# Designing a nanobody against a Halorubellus branching enzyme

The target, 1,4-alpha-glucan branching enzyme from Halorubellus (possibly one domain of it): MSRTVLPSGGQGDATTNHEAIRRWAAARDATPARAGPNAEGVLRFTFPDTDRFAAITWSEFFATFERERLAFVYEPTDDASRFYKFVDRDAV

The starting nanobody: QVQLQESGGGLVQAGGSLRLSCAASGNTISDYVIGWYRQAPGKEREFVAAINDDGDTKYADSVKGRFTISRDNAKNTVYLQMNSLKPEDTAVYYCASIFDQYWGQGTQVTVSS

The predicted pose of the binder on its target:
């Protein structure tokens, strides 16, 4: 992850590792979701105090993640941070 | 792609307030995690505040309690409300889409004692 300026002042990490993404979500009590009403909606997470997105299963989440060749960008040193983005795998 | 343009900078006395705007064009600002950064002459650019699409916010310790970041989706704009300004807040302020690295051109804030 080159040159991303994070809120913490450090570099962000990018990962395609499914277990790392699950651990990130579990640490924040987040559940997999989509923005938008259809199967082609953007992947998101729903957190306990938000309810803006439609829940999906981890199976659906990772099928989309791989089909669209995504990478997950996040703050590696802040277990409470909810700052993240799914980006094109080729952009990282 | 999104283009970001800052405005609202100027000269203000210590203790005063300013509100900066970061207007987006070419795309919807709520699709981006937006941050404010500042750079004083001869210093490295430093993080000030950020807001994500859920409305979560984060602040540098040096501005916490004095600055507030917010978003108005109808105007496609992110704001930085700066209160209790100090001379050390003097800098060029930039907004950016943090994970996409789109940057504005900056707006000068000068706080006189």
């Amino acid at each position: 992850m080159s040159r991303t300026v994070l809120p913490s002042g450090g570099q962000g990490d990018a990962t395609t590792n499914h277990e790392a993404i699950r651990r990130w979500a579990a640490a924040r009590d987040a559940t997999p979701a989509r923005a938008g009403p259809n199967a082609e909606g953007v992947l998101r997470f729903t957190f306990p105090d938000t309810d803006r997105f439609a829940a999906i299963t981890w199976s659906e989440f990772f099928a989309t993640f791989e089909r669209e060749r995504l990478a997950f960008v996040y703050e590696p040193t802040d277990d409470a941070s909810r700052f993240y983005k799914f980006v094109d795998r080729d952009a990282v | 792609q999104v283009q970001l343009q800052e405005s609202g900078g100027g000269l203000v006395q210590a203790g005063g307030s300013l509100r900066l705007s970061c207007a987006a064009s070419g795309n919807t600002i709520s699709d981006y995690v937006i941050g404010w950064y500042r750079q004083a002459p001869g210093k490295e650019r430093e993080f000030v505040a950020a807001i994500n699409d859920d409305g979560d916010t984060k602040y540098a310790d040096s501005v916490k309690g004095r600055f507030t970041i917010s978003r108005d989706n109808a105007k496609n704009t992110v704001y930085l409300q700066m209160n209790s300004l100090k001379p050390e807040d003097t800098a060029v302020y930039y907004c950016a889409s943090i994970f996409d690295q789109y940057w504005g051109q900056g707006t000068q804030v000068t706080v006189s004692s």

The site centres on target Phe83, initially contacted by all three of the binder's variable loops (CDRs). Target Leu6, Pro7 and Val73 add nonpolar surface, while Arg44, Arg52, Glu75, Asp78, Arg82 and Lys85 supply charges. Numbering is sequential along each chain, not by an antibody scheme. All structures and outcomes here are computed, with no experimental testing.

## Ile29Leu/Ile98Leu/Gln101Arg

Q: Ile29 in CDR1 has no steady contact. In CDR3, Ile98 rests on target Leu6 and Pro7, and Gln101 grazes Arg3 and Thr4. What do these mutations do?

A: The variant outperforms the start in silico and becomes the incumbent, the design on which further mutations are made. Leu29 reaches target Val42, Leu98 meets Thr4 and forms a backbone hydrogen bond to Lys85, and Arg101 makes little contact. Binder Tyr32 also gains packing, suggesting that the loops settle more snugly.

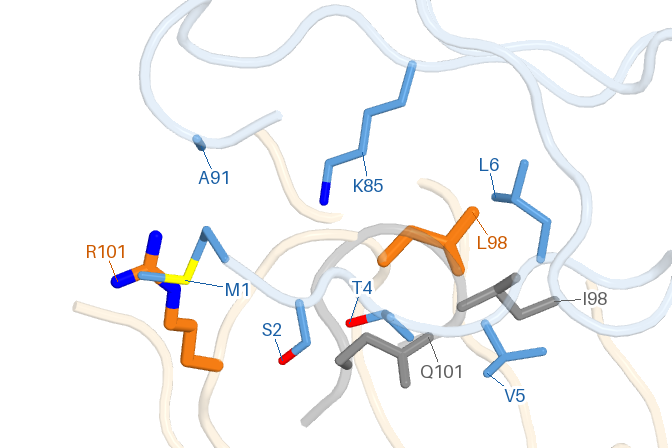
Ile98Leu/Gln101Arg near target Thr4 and Lys85, with old side chains gray, new ones orange and target residues blue. Only one of the repeated predictions is pictured each time, with dashes for its possible hydrogen bonds; only those that persist from model to model count as bonds in the text.

## Ser97Val/Asp100Pro/Arg101Gln

Q: In CDR3, Ser97 hydrogen-bonds to target Lys85, the Asp100 backbone bonds to Thr4, and Arg101 brushes the target's ends. How does this variant fare?

A: It is a far poorer predicted binder, with no reliable pose. Valine lacks serine's hydroxyl, and proline restricts the backbone and removes its NH, so both bonds may be lost.

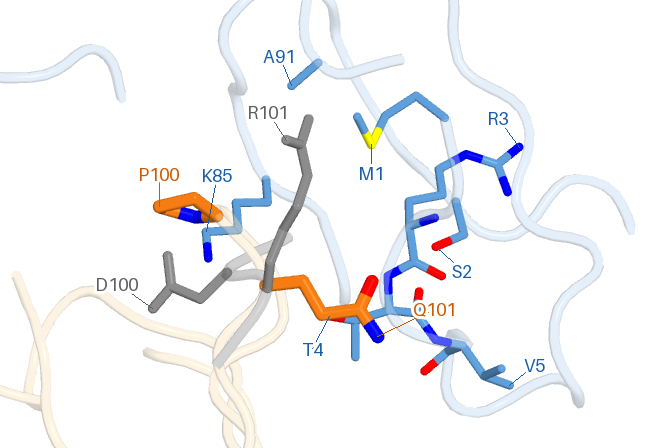
Asp100Pro/Arg101Gln overlaid on the earlier pose, near target Thr4 and Lys85.

## Val33Arg/Ile51Tyr

Q: Val33 in CDR1 lies against target Phe83, which Ile51 in CDR2 only skims. What happens with larger side chains?

A: The predicted effect is strongly negative, and the binder's placement becomes uncertain. A long, charged arginine probably fits this nonpolar contact badly, though tyrosine could also disturb CDR2.

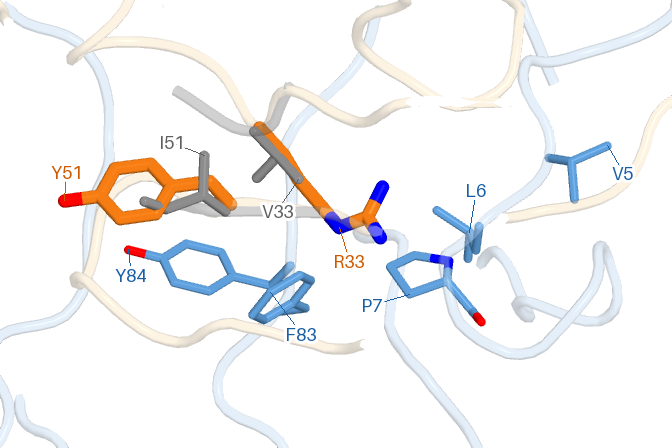
Val33Arg/Ile51Tyr overlaid on the earlier pose, near target Phe83.

## Val33Ile/Leu98Tyr

Q: Val33 touches target Phe83, while Leu98 contacts target Thr4 and Lys85. What comes of adding a methyl group and a phenol ring?

A: The modelled interaction gets stronger, giving a new incumbent. The pose shifts, costing Leu29 and Tyr32 contacts. Ile33 stays on target Phe83, while Tyr98 packs against Gln11, Glu75 and Phe83, hydrogen-bonding to Glu75 and, through its backbone, Gln11. Tyrosine's combination of ring and hydroxyl plausibly helps, although neither mutation is tested alone.

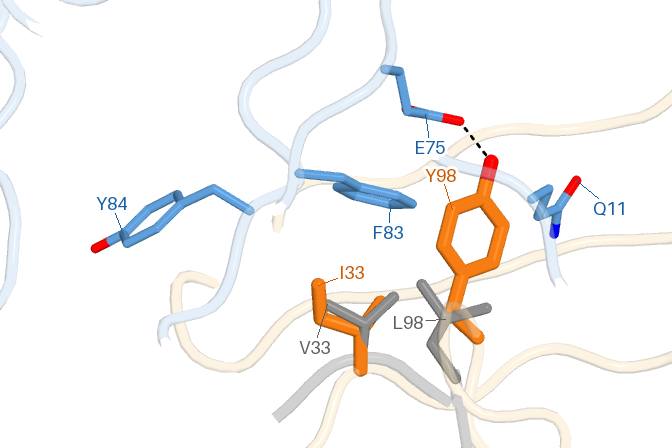
Val33Ile/Leu98Tyr near target Gln11, Glu75 and Phe83, with the old binder overlaid on the new pose.

## Asn52Phe/Tyr98Phe

Q: Asn52 in CDR2 touches target Phe83, and Tyr98 bonds to target Glu75. How do two phenylalanines compare?

A: They underperform badly in silico, leaving no dependable pose. Phe98 lacks the hydroxyl for that bond, and Phe52 may crowd target Phe83. Either could be responsible.

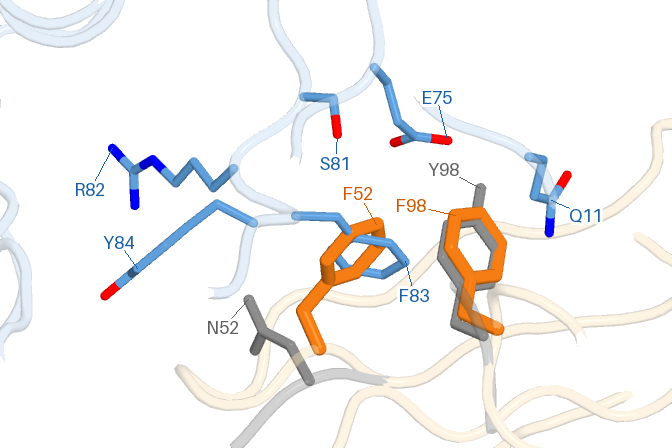
Asn52Phe/Tyr98Phe overlaid on the earlier pose, near target Glu75 and Phe83.

## Ile51Tyr/Asp56Gly/Phe99Asn/Arg101Lys

Q: Ile51 skims target Phe83, and Asp56 in CDR2 pairs with Arg82. In CDR3, Phe99 nestles among target Val73, Tyr74, Phe83 and Tyr84, and Arg101 bonds to Gln11. What follows from replacing all four?

A: The set is predicted to be very damaging, and no clear pose emerges. Losing Phe99's extensive packing to a small polar residue is a likely contributor.

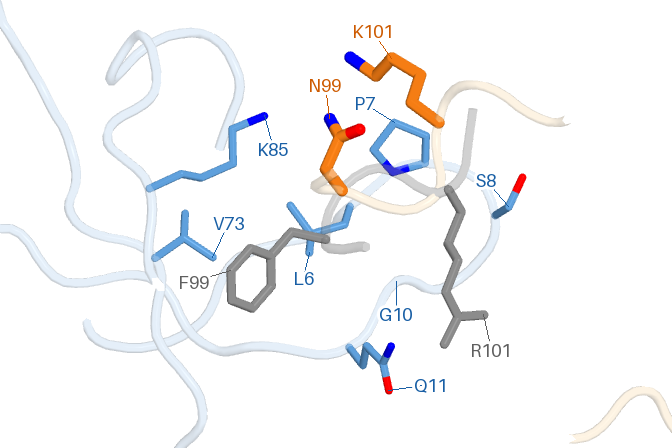
Phe99Asn/Arg101Lys overlaid on the earlier pose, near target Gln11 and Val73.

## Asn52Asp/Asp54Asn/Lys58Phe/Phe99Gly

Q: Asn52 and Phe99 touch target Phe83. In CDR2, Asp54 pairs with target Arg44 and Arg52, and Lys58 with target Glu75 and Asp78. What is the effect?

A: The modelled interaction gets much weaker, with no trustworthy placement. Both sets of salt bridges lose their binder charge and position 99 loses its ring, so the causes may be several.

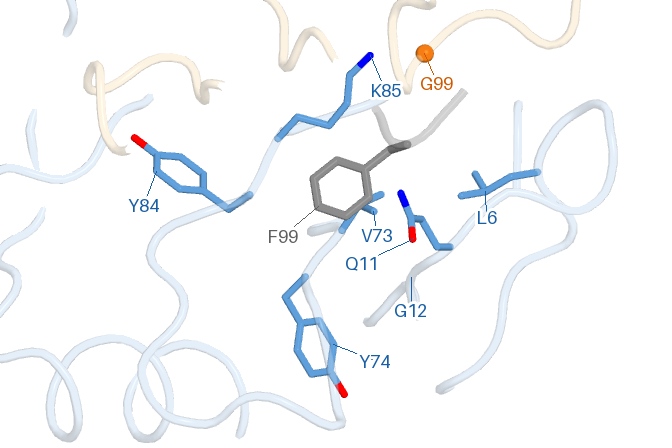
Phe99Gly overlaid on the earlier pose, near target Val73, Tyr74 and Tyr84.

## Asp56Ile/Thr57Ile/Asp100Glu/Arg101Gln

Q: Asp56 and Asp100 form salt bridges with target Arg82 and Lys85 respectively. Thr57 has no steady partner, and Arg101 contacts target Gly10 and Gln11. How does the exchange turn out?

A: This is a better predicted binder and becomes the incumbent. Ile56 trades its salt bridge for packing against target Phe47, Arg82 and Phe83, while Ile57 only grazes Phe83. Glu100 keeps its bridge and reaches target Pro7, and Gln101 still lies against Gly10 and Gln11. The added nonpolar contact may outweigh the lost charge pairing.

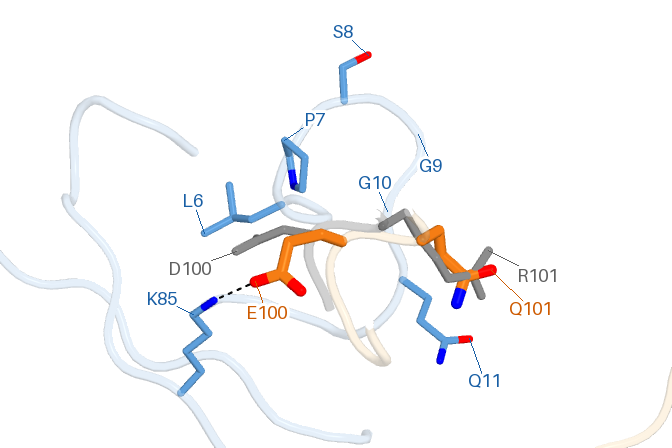
Asp100Glu/Arg101Gln near target Pro7, Gln11 and Lys85.

## Tyr32Ile/Asp54Tyr/Ile56Leu/Tyr102Phe

Q: Tyr32 now has no steady contact. Asp54 pairs with target Arg44, Ile56 covers target Phe47, Arg82 and Phe83, and Tyr102 in CDR3 touches target Pro7. What changes?

A: The predicted effect is negative. Tyr54 gains a hydrogen bond to target Tyr84 but cannot form the salt bridge, Leu56 retains only target Phe47, and Phe102 leaves Pro7. These losses seem to exceed the gain.

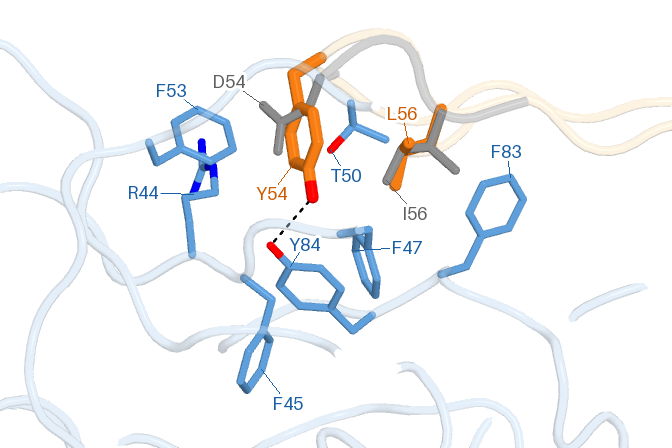
Asp54Tyr/Ile56Leu near target Arg44, Phe47 and Tyr84.

## Ile33Pro/Ile56Asp/Tyr98Ile/Glu100Asp

Q: Ile33, Ile56 and Tyr98 surround target Phe83, and Glu100 pairs with target Lys85. How does this combination perform?

A: It underperforms greatly in silico. In a shifted pose, Pro33 still touches target Phe83, but Asp56 meets only Arg82 and Asp100 makes no salt bridge. Ile98 lies against target Leu6, Pro7 and Phe83 without bonding to Glu75. The missing polar anchors probably matter.

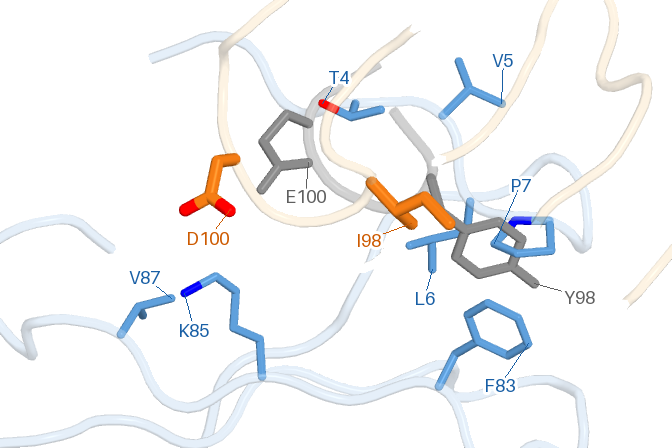
Tyr98Ile/Glu100Asp near target Leu6, Pro7, Phe83 and Lys85.

## Tyr98Glu/Glu100Trp/Gln101Asn

Q: These CDR3 residues engage target Glu75, Lys85 and Gln11 respectively. What if the acid and the aromatic trade places while the amide shortens?

A: Predicted binding is far poorer, and the pose is unresolved. Glu98 may repel target Glu75, and tryptophan cannot replace the salt bridge to Lys85.

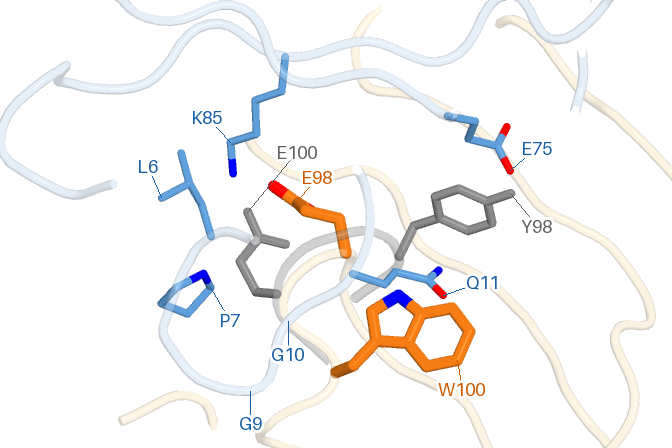
Tyr98Glu/Glu100Trp overlaid on the earlier pose, near target Glu75 and Lys85.

## Glu100Asp/Gln101Gly

Q: Glu100 contacts target Pro7 and Lys85, and Gln101 lies along target Gly10 and Gln11. What does trimming both do?

A: It is predicted to be highly damaging. Asp100 keeps the salt bridge but loses target Pro7, Gly101 has no steady contact, and Phe99 loses its backbone bond to target Gln11. Since earlier incumbents carry Asp100, glycine's flexibility is a plausible but unproven cause.

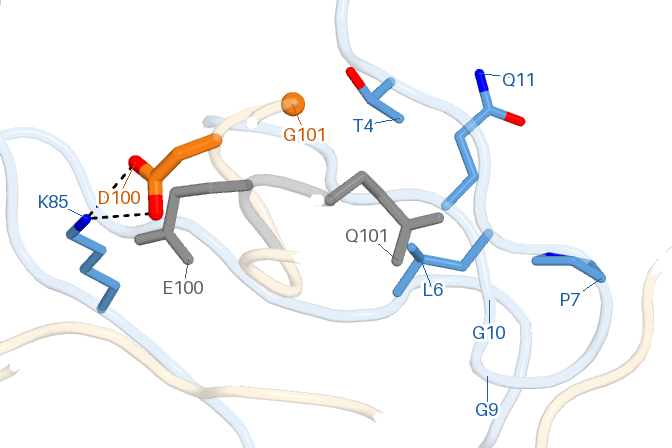
Glu100Asp/Gln101Gly near target Pro7, Gln11 and Lys85.

## Asp31Pro/Ile33Val/Asn52Pro/Ile56Val

Q: The backbone of Asp31 in CDR1 bonds to target Lys85, and the other three touch target Phe83. How do prolines and valines fare?

A: The modelled interaction weakens sharply, with no convincing pose. Prolines may distort CDR1 and CDR2, while valines offer less packing surface.

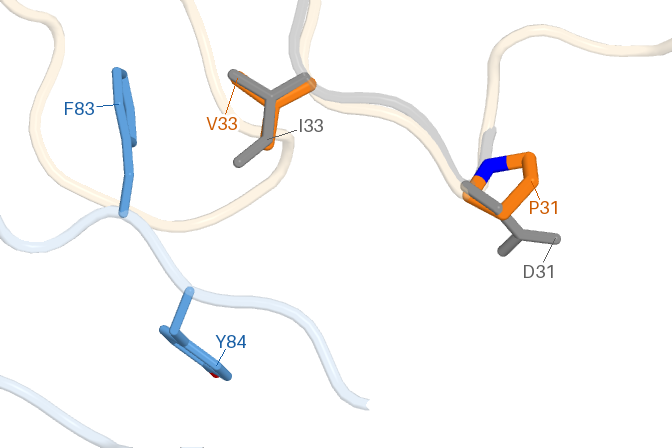
Asp31Pro/Ile33Val overlaid on the earlier pose, near target Phe83 and Tyr84.

## Ile56Thr/Phe99Met/Tyr102Trp

Q: Ile56 meets target Phe47 and Phe83, Phe99 sits among target Val73 and several aromatics, and Tyr102 touches target Pro7. What is predicted?

A: The predicted effect is heavily negative, and the binder cannot be placed reliably. Flexible methionine may replace a flat ring poorly, though threonine's polarity or tryptophan's bulk could contribute.

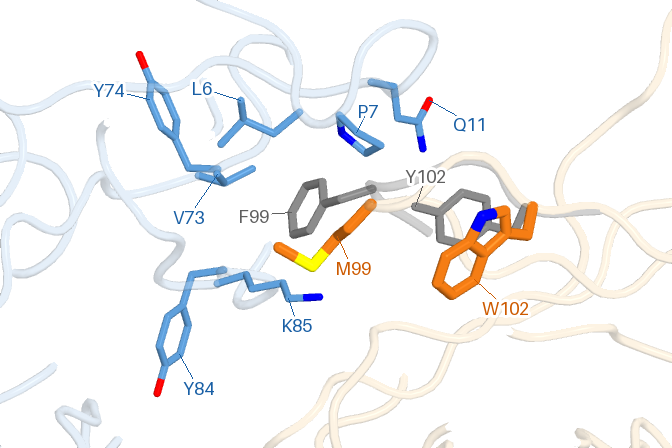
Phe99Met/Tyr102Trp overlaid on the earlier pose, near target Pro7 and Val73.

## Asp31Gln/Asp53Asn/Phe99Trp/Glu100Lys

Q: Asp31, Phe99 and Glu100 all contact target Lys85, while Asp53 in CDR2 brushes target Arg44. What follows from a larger ring and a more positive binder?

A: The variant underperforms severely in silico and has no settled pose. Lys100 probably repels target Lys85, and Trp99 may overfill its space.

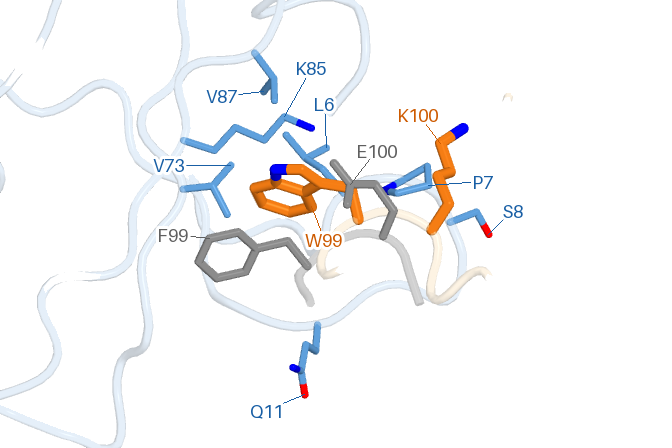
Phe99Trp/Glu100Lys overlaid on the earlier pose, near target Val73 and Lys85.

## Tyr32Ser/Gln101Leu

Q: Tyr32 lacks a steady partner, and Gln101 rests on target Gly10 and Gln11. How does this pair compare?

A: It is a poorer predicted binder. Leu101 keeps both contacts and framework Tyr37 gains a bond to target Gln11, but Asp31 loses its bond to target Lys85. The contacts give no clear explanation, though Tyr32 may support CDR1's shape.

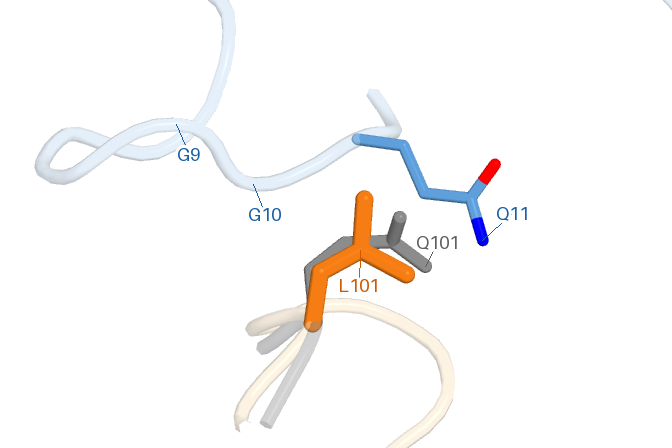
Gln101Leu near target Gly9, Gly10 and Gln11.

## Asn52Thr/Asp53Leu/Asp54Glu/Glu100Arg

Q: Asn52 touches target Phe83, Asp53 brushes target Arg44, and Asp54 and Glu100 pair with target Arg44 and Lys85 respectively. What results?

A: These mutations are predicted to be very damaging, leaving the pose undetermined. Arg100 would put like charges together, and the three CDR2 changes may add to the harm.

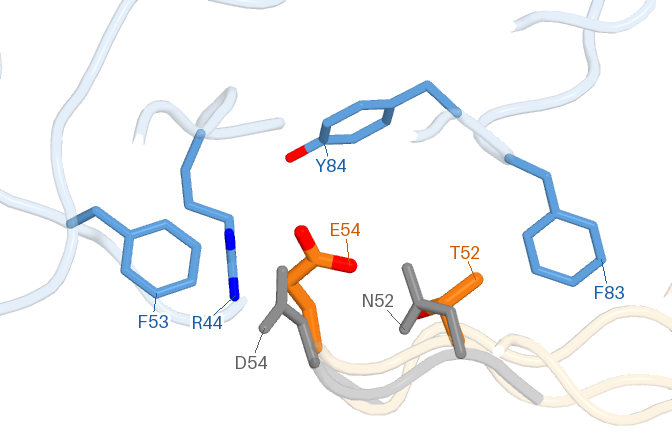
Asn52Thr/Asp54Glu overlaid on the earlier pose, near target Arg44 and Phe83.

## Ile56Asp/Ile57Thr/Tyr98Leu/Glu100Asp

Q: Ile56 and Tyr98 press against target Phe83, Ile57 skims it, and Glu100 contacts target Pro7 and Lys85. What does restoring earlier residues do?

A: The modelled interaction gets far weaker. The pose shifts, with Asp56 and Asp100 bridging to target Arg82 and Lys85, Thr57 unengaged, and Leu98 on target Leu6, Pro7 and Phe83. Salt bridges apparently cannot make up for Ile56's packing and Tyr98's hydrogen bonds.

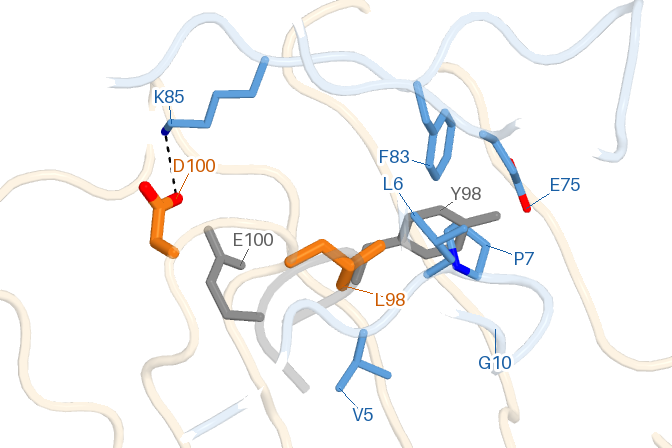
Tyr98Leu/Glu100Asp near target Pro7, Glu75, Phe83 and Lys85.

## What this target wants from a binder

The best design carries Ile29Leu/Val33Ile/Asp56Ile/Thr57Ile/Ile98Tyr/Asp100Glu, with position 101 back at glutamine. It is a far better predicted binder than the start, and its interface is modelled with confidence.

Its sequence: QVQLQESGGGLVQAGGSLRLSCAASGNTLSDYIIGWYRQAPGKEREFVAAINDDGIIKYADSVKGRFTISRDNAKNTVYLQMNSLKPEDTAVYYCASYFEQYWGQGTQVTVSS

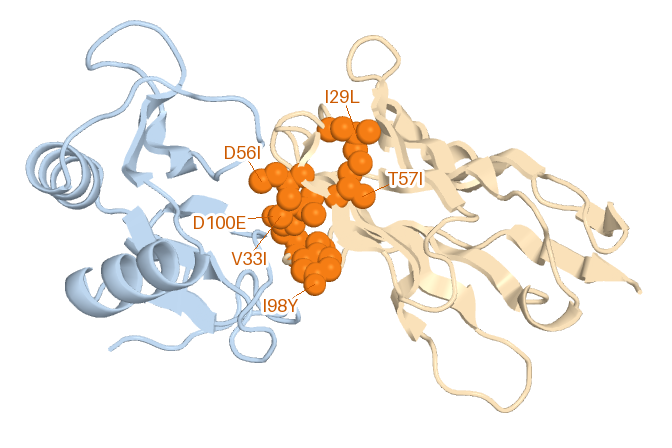
The final complex, with the target pale blue, the binder pale orange and side chains that differ from the start as orange spheres.

The predictions favor enclosing target Phe83 with binder Ile33, Ala50, Asn52, Ile56 and the aromatic pair Tyr98 and Phe99. Around that core, they favor matched polar partners: Tyr98's hydroxyl for target Glu75, Lys58 for target Glu75 and Asp78, Asp54 for target Arg44, and Glu100 for target Lys85. The CDR3 backbone and Gln101 hold the target loop around Gln11.

They disfavor replacing binder Phe99, Asn52 or Tyr98, putting positive charge at 100, glycine at 101 or a small polar residue at 56, and adding prolines to the loops. Because every variant combines mutations, these preferences for single positions remain inferences.